Mutating a nanobody against an (S)-ureidoglycine aminohydrolase cupin domain

The surface this nanobody covered consisted of a short acidic helix, parts of several strands, and loops with exposed prolines. It belonged to an (S)-ureidoglycine aminohydrolase cupin domain-containing protein from Pseudomonadota. Each effect described here rested on a computed assessment of a predicted interface, so neither structures nor outcomes were measured.

Target sequence: MLPALLNQTAPELQPWGTPEDIGAETLEGPIAVAGLLVLGTPETAISAGYYSATRGRYRVVYPFHEHATVLEGRVTITATATGRSVTYGPGDSWVITRGEELIWSIETDIVRKFYFATTGDL

Starting nanobody: QVQLVESGGGLVQAEGSLRLSCLVSGDLFGALAMGWYRQAPGKQREFVARINKVDRIDYADSVRGRFTISKDNSKKTLYLQMGSLQPEDTAVYYCRLFAFGVYWGQGTQVTVSS

Predicted complex (target, then binder):
């Protein structure tokens, strides 16, 4: 059992660099991103972990299928294919599928999520 | 275990060239992002060049036009071709790989004499 509670002290995340350092593209920055795997390894198809990003905007093509819950902060995610835009705060969740192109607009000093992901086929 | 092993550093005269290699062991070659960073004595580690999974390439302004990043998927090797080298390019050069975690190599020394 790997709990992620809204009011828990966040674990220390590893710096991952900029959106470019994780394969994304900064639109309005600077942005620092960080993360921590708690299930799986970078080599496994299935993983879970924490991710944070600081205020700004970036474009990403999702490399996996993901369910995530926001733990802290606020992010607006826009699907570039449709222009659909949704704002997520603590306790809100999404499912994003591999290959979706999205714009993340981080509206607070930081946004932090807990996620579960797979690179496998649905 | 993923390991990154850099090679190809050495002493070179100004205006010279070197090619750095980074051999990636394990299954993570061609991950979300791979790149080169460098650290000169008494300075912070700085970005040099990066290539992502869809072959988008970024360079630091200080090396644009002189350095070329590339990869060979069959050899699981990332390259940095460095041309028109100057003394200010003297540093330890590090290979970096991102795949939901950050991996660094041990570094290779590049020294450019005037």
């Amino acid at each position: 059992m790997l709990p992620a509670l809204l009011n828990q002290t966040a674990p220390e995340l590893q710096p991952w660099g900029t959106p470019e350092d994780i394969g994304a593209e900064t639109l309005e920055g600077p942005i620092a991103v960080a993360g921590l795997l708690v299930l799986g390894t970078p080599e496994t198809a299935i993983s879970a972990g924490y991710y944070s990003a600081t205020r700004g905007r970036y474009r990403v093509v999702y490399p996996f299928h993901e369910h995530a819950t926001v733990l802290e902060g606020r992010v607006t995610i826009t699907a570039t294919a449709t222009g659909r835009s949704v704002t997520y705060g603590p306790g809100d969740s999404w499912v994003i599928t591999r290959g979706e192109e999205l714009i993340w607009s981080i509206e607070t000093d930081i946004v932090r999520k807990f996620y579960f992901a797979t690179t496998g086929d649905l | 275990q993923v390991q990154l092993v850099e090679s190809g550093g050495g002493l070179v005269q100004a205006e010279g060239s070197l090619r750095l290699s980074c051999l990636v062991s394990g299954d993570l070659f061609g991950a979300l992002a791979m790149g080169w960073y460098r650290q000169a004595p008494g300075k912070q580690r700085e970005f040099v060049a990066r290539i992502n999974k869809v072959d988008r390439i970024d360079y630091a302004d200080s090396v644009r036009g002189r350095f070329t990043i590339s990869k060979d998927n069959s050899k699981k090797t990332l390259y940095l071709q460095m041309g028109s080298l100057q003394p200010e390019d003297t540093a330890v050069y590090y290979c970096r790989l991102f795949a939901f975690g950050v991996y660094w190599g041990q570094g290779t020394q590049v020294t450019v004499s005037s």

Numbering runs sequentially along each chain rather than by an antibody scheme. In the starting model, binder Y37, R50 and R96 gathered around target D21 on the helix, while binder R56 paired with target E25. Hydrophobic side chains from CDR1 and CDR3 covered target W16, I22, P42, P63 and F64. A script chose the mutations, all in the binder, and applied each round to the best design so far.

1. L32E and V102W were made together. L32 in CDR1 had rested on target P63, and V102 in CDR3 on target W16. According to the prediction, this variant bound far worse than the starting design. It had no reliable pose, so there were no new contacts to inspect. A charge against a proline ring could have been costly, as could a bulky tryptophan in a valine's space, but the two were not separated.

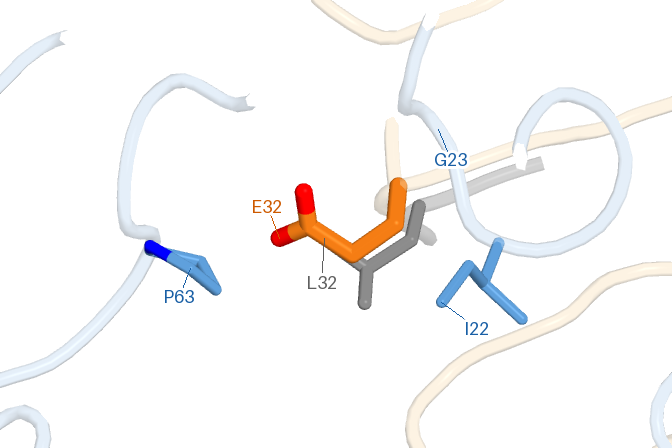
L32E near target I22, G23 and P63, with the old side chain gray, the new one orange and target residues blue. Here and below, any dashes link polar atoms that lie close in one sampled model; the description keeps to bonds found in a majority of the models.

2. L28N replaced a CDR1 leucine lying against target P42 and E43, and F98N replaced a CDR3 phenylalanine against target W16 and I22. With these mutations, the binder likely ranked far below the starting design. Its position on the target became uncertain. Both swaps put a small polar amide in place of a hydrophobic group, and losing the ring beside the target's tryptophan was one plausible cause.

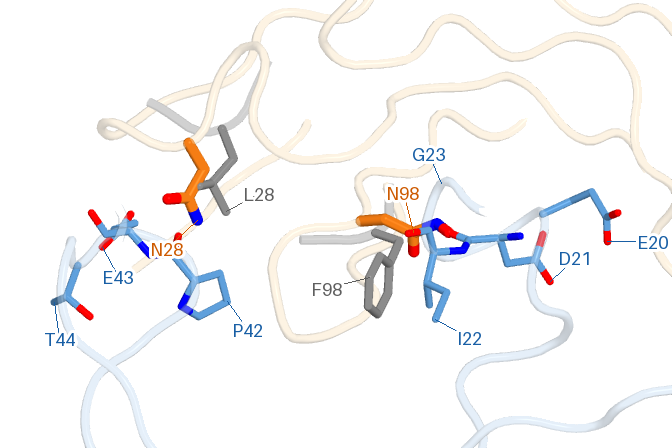
F98N and L28N with target D21, I22, P42 and E43 among the surrounding residues.

3. N52R lengthened a CDR2 residue that had only grazed target G23. The prediction flagged it as probably making no difference to affinity. The arginine lay against target E20 and G23 and hydrogen bonded to the backbone of target A24. Meanwhile, binder R56 lost its packing on target E25, and binder R96 lost its salt bridge to target D21. The gains and losses may have cancelled, and the starting design was kept.

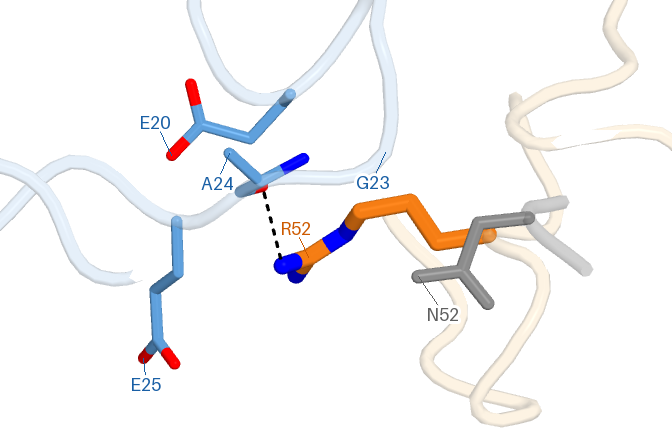
N52R beside target E20, G23, A24 and E25.

4. R50Y changed a CDR2 arginine that had formed a salt bridge with target D21, leaned on target E20 and hydrogen bonded to that residue's backbone. The binder bearing it was predicted to engage the target far less tightly than the starting design. No dependable binding mode emerged. Tyrosine can donate a hydrogen bond but has no positive charge, which probably mattered beside two acidic residues.

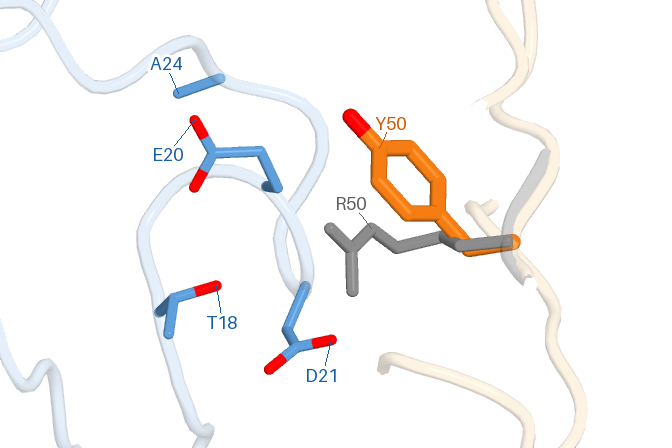
R50Y laid onto the earlier design's pose, near target T18, E20, D21 and A24.

5. R50H put histidine in place of the same arginine, the partner of target E20 and D21. The predicted call was a large reduction in binding, and the starting design stayed. Again the complex could not be modelled with confidence. Histidine is shorter than arginine and mostly neutral at physiological pH, so both substitutions suggested that this site needed a long, positively charged side chain.

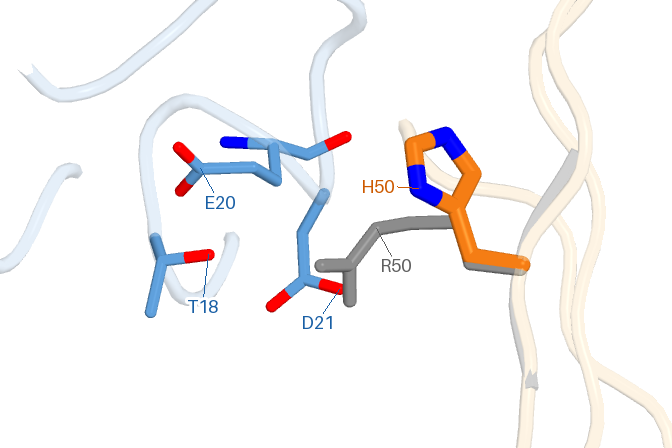
R50H superimposed on the earlier design's pose, with target T18, E20 and D21.

6. K53H altered a CDR2 lysine with no consistent target contact. The predicted effect was stronger binding, and this became the best design so far. The histidine hydrogen bonded to the backbone of target V61 and sat against target P63. Binder N52 gained packing and a backbone hydrogen bond at target G23, and binder V54 settled on target V61. A compact ring apparently anchored CDR2 better than a flexible lysine, outweighing the loss of binder R96's salt bridge to target D21 and binder F100's contact with target P63.

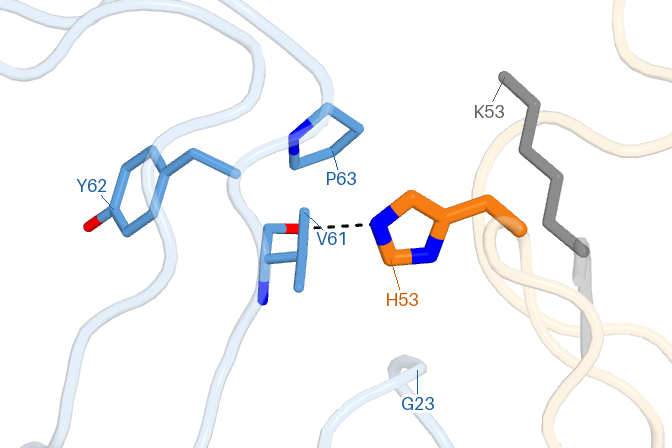
K53H alongside target G23, V61, Y62 and P63.

7. F98I and Y103F both fell in CDR3, where F98 had covered target W16 and I22 and Y103 had lain on target P42. According to the prediction, the variant bound far worse than the K53H design. It yielded no trustworthy pose. Isoleucine kept the hydrophobicity but lacked a flat aromatic face, which may have mattered, although the missing tyrosine hydroxyl could also have contributed.

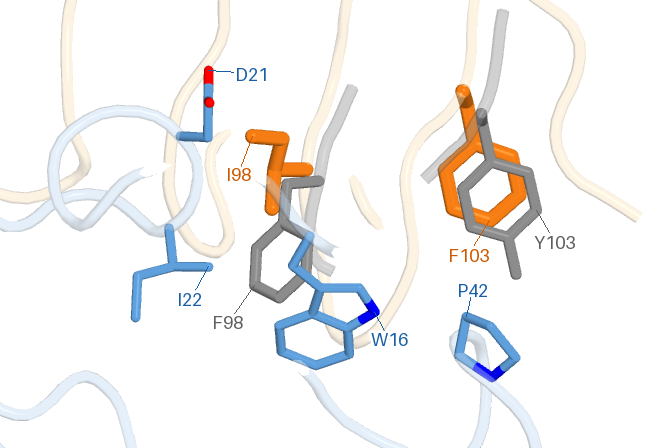
F98I and Y103F with target W16, D21, I22 and P42.

8. L32F enlarged the CDR1 leucine resting on target P63. With this mutation, the binder likely ranked far below the best design so far. Its placement was too uncertain to give contacts. Aromatic rings often pack well on proline, so the chemistry offered no obvious objection, but the larger ring may not have fitted the loop as it then stood.

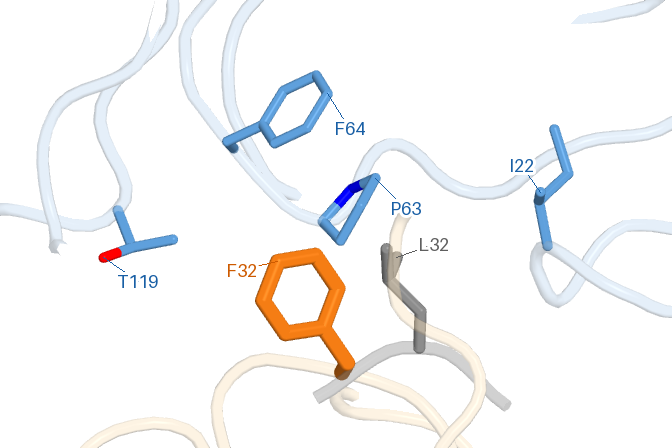
L32F among target I22, P63, F64 and T119.

9. L28R replaced the leucine against target P42 and E43, while A99S changed a CDR3 alanine that just brushed target P42. The pair was flagged as probably neutral for predicted affinity and was not kept. The arginine preserved both packing contacts and added hydrogen bonds to the backbone of target P42 and T44, while the serine remained peripheral. Binder position 28 evidently did not require leucine, though the extra hydrogen bonds brought no visible benefit.

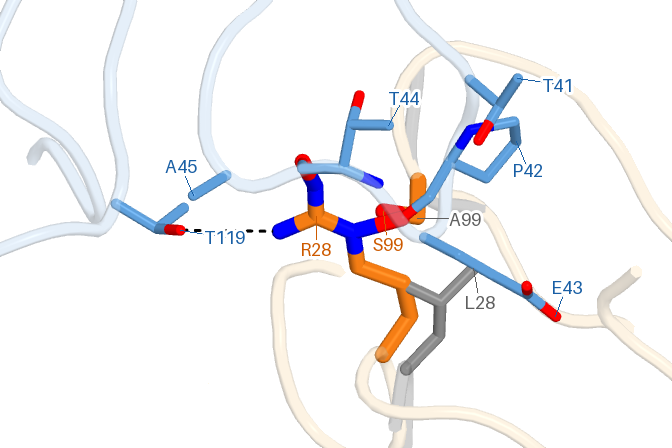
L28R and A99S near target P42, E43 and T44.

10. N52D and F100Y came next. N52 had touched target G23 and hydrogen bonded to its backbone, and F100 in CDR3 had packed against target F64. The binder bearing both was predicted to engage less tightly than the best design so far. The tyrosine stayed on target F64, but the aspartate kept only its packing on target G23. Binder Q1 also lost a backbone hydrogen bond to target E43, although binder R96 regained its salt bridge and binder H53 reached target G23. Trading a hydrogen bond donor for a negative charge near an acidic helix was a plausible cause, but it was not tested alone.

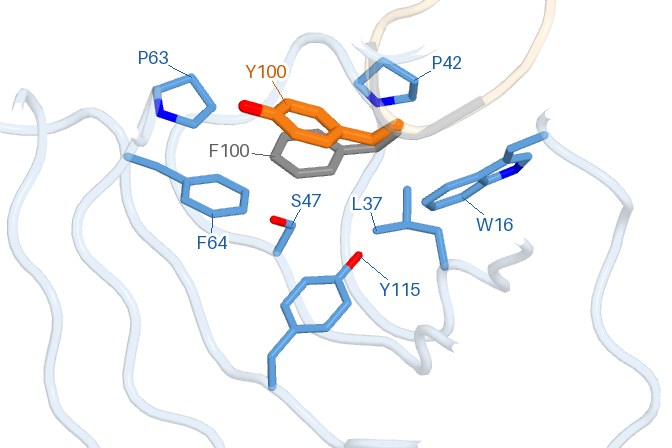
F100Y with target L37, P63, F64 and Y115 among its neighbors.

11. N52H changed the same asparagine at target G23, and V54I extended the CDR2 valine on target V61. The predicted call was much weaker binding than the K53H design. The histidine touched target E20 and G23 without the hydrogen bond, and the isoleucine made only glancing contact with target V61. Binder R50 and R56 picked up contacts on and around the helix. The larger side chains may have disturbed the close fit that CDR2 acquired in round 6.

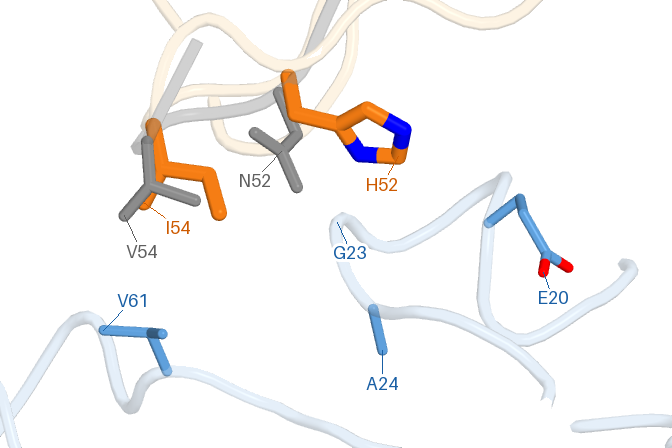
N52H and V54I next to target E20, G23, A24 and V61.

12. L28S was combined with L32F, replacing the leucine on target P42 and E43 and the leucine on target P63. Binding was predicted to get stronger, and both mutations were carried forward. The serine hydrogen bonded to the backbone of target P42, while the phenylalanine covered target P63 and F64. This variant differed from that of round 8 only by L28S, so the serine changed how L32F fared. It may have freed CDR1 to seat the ring, though L28S was never tried without L32F.

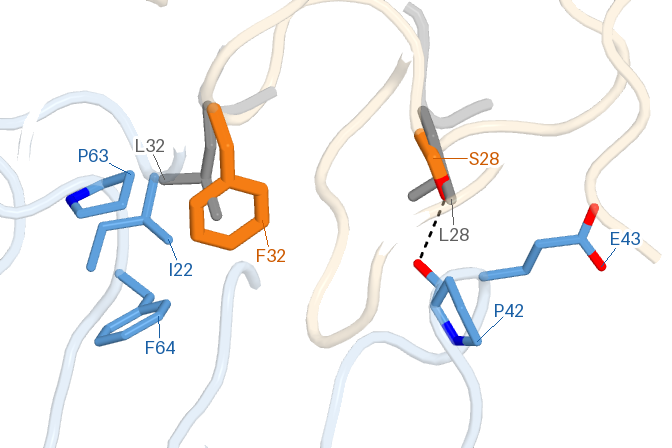
L32F and L28S with target I22, P42, E43, P63 and F64.

13. A31L enlarged a CDR1 alanine at the edge of target P63. R96K changed a CDR3 arginine that had lain against target D21 and hydrogen bonded to the backbone of target W16 and D21. According to the prediction, this variant bound better than the round 12 design, which it replaced. The leucine packed against target P63 and T119, and the lysine formed a salt bridge with target D21. Binder A33 lost contact with target I22, as did binder V102 with target W16. Added hydrophobic cover, the charge pair or both could have explained the gain.

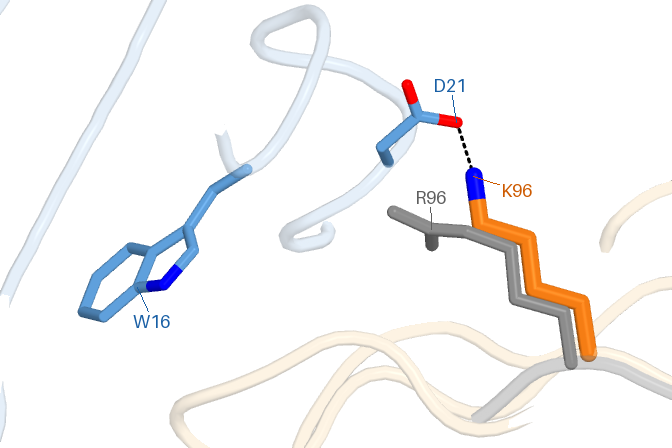
R96K beside target W16 and D21.

14. R50Q replaced the arginine that lay on target E20 and paired with target D21, while A99R replaced the alanine skimming target P42. With these mutations, the binder likely ranked far below the best design so far. The glutamine packed on target E20 and hydrogen bonded to its backbone, but the salt bridge was gone. The new arginine made the same kinds of contact with target P42, and binder F100 reached target W16 and S47. Rounds 4 and 5 made the lost charge at binder position 50 the leading suspect.

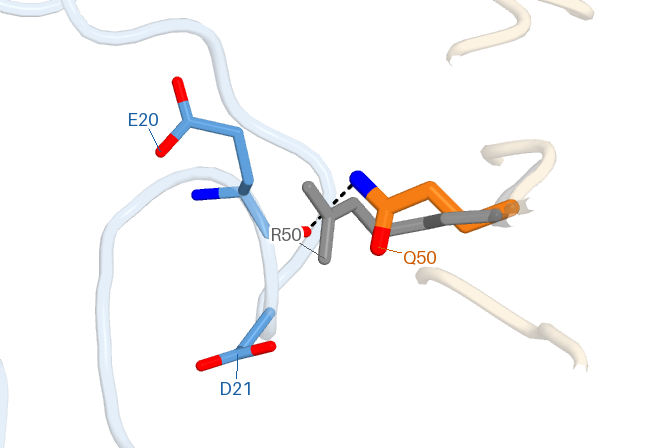
R50Q beside target E20 and D21.

15. H53N and F98N were paired. H53 had contacted target P63 and the backbone of target V61, and F98 had covered target W16 and I22. The prediction flagged a large likely loss of affinity, and the pair was dropped. N53 preserved both of the histidine's interactions, whereas N98 left its hydrophobic partners to pack and hydrogen bond at target D21. New packing by binder F100 and V102 did not compensate. The contacts pointed toward F98N as the cause, without isolating it.

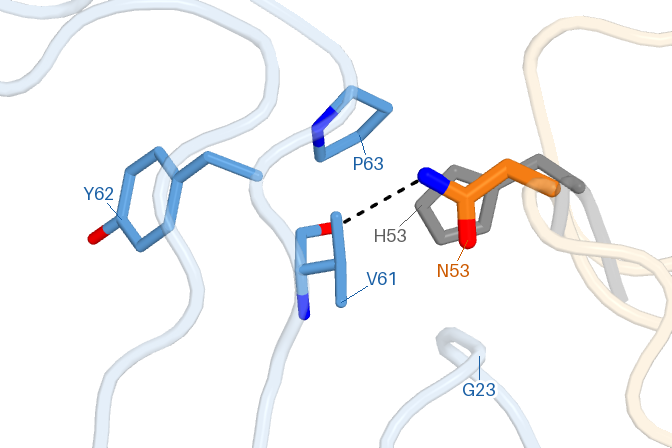
H53N alongside target G23, V61, Y62 and P63.

16. F32V and F98I exchanged two rings for branched side chains. F32 had by then spanned target I22, P63 and F64, and F98 had covered target W16 and I22. The binder bearing both was predicted to engage far less tightly than the best design so far. No convincing pose remained. Both rings had shared target I22, so shrinking them together probably left too little to cover this hydrophobic patch.

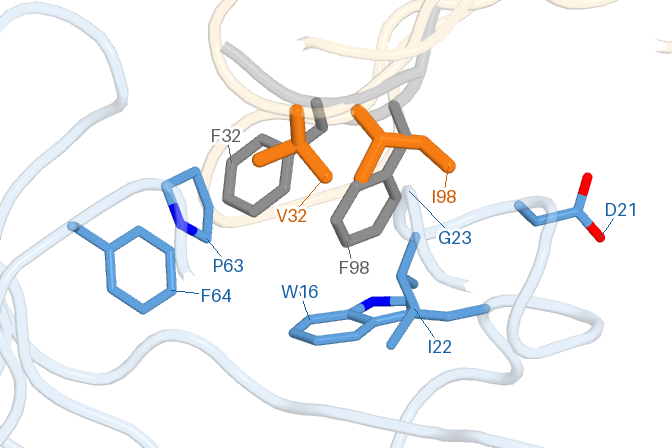
F32V and F98I with target W16, I22, P63 and F64 among the residues around them.

The overall best was the round 13 design, carrying L28S, A31L, L32F, K53H and R96K. It had a confidently modelled interface and was predicted to bind far better than the starting nanobody.

Final sequence: QVQLVESGGGLVQAEGSLRLSCLVSGDSFGLFAMGWYRQAPGKQREFVARINHVDRIDYADSVRGRFTISKDNSKKTLYLQMGSLQPEDTAVYYCKLFAFGVYWGQGTQVTVSS

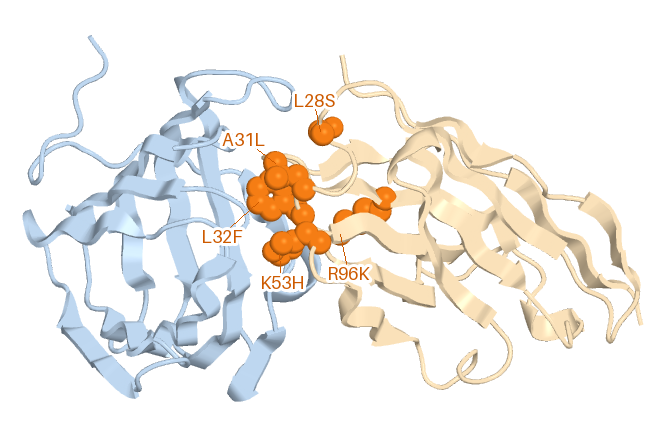
The final complex, with the target pale blue, the binder pale orange and side chains that differ from the start as orange spheres.

Against this target, the predictions favored positive charge at the acidic helix. Binder R50 and K96 paired with target D21, supported by a hydrogen bond from binder Y37, and binder R56 paired with target E25. R50 had the clearest evidence, since every variant that replaced it fell sharply.

They also favored broad hydrophobic cover, with binder F98 on target W16 and I22, binder F100 on target L37 and F64, and binder V2 and Y103 on target P42. Binder L31 and F32 covered the area around target P63, but F32 succeeded only alongside the small S28. In CDR2, the preferred combination was N52 and H53 hydrogen bonding to the target backbone, with V54 resting on target V61.

The changes to avoid, by these predictions, were removing the charge at binder position 50, introducing L32F with L28 still in place, and enlarging binder positions 52 and 54 together. Losing the ring at binder position 98 and putting an acid at 32 or 52 also looked unfavorable, although those changes were only ever tested alongside another mutation.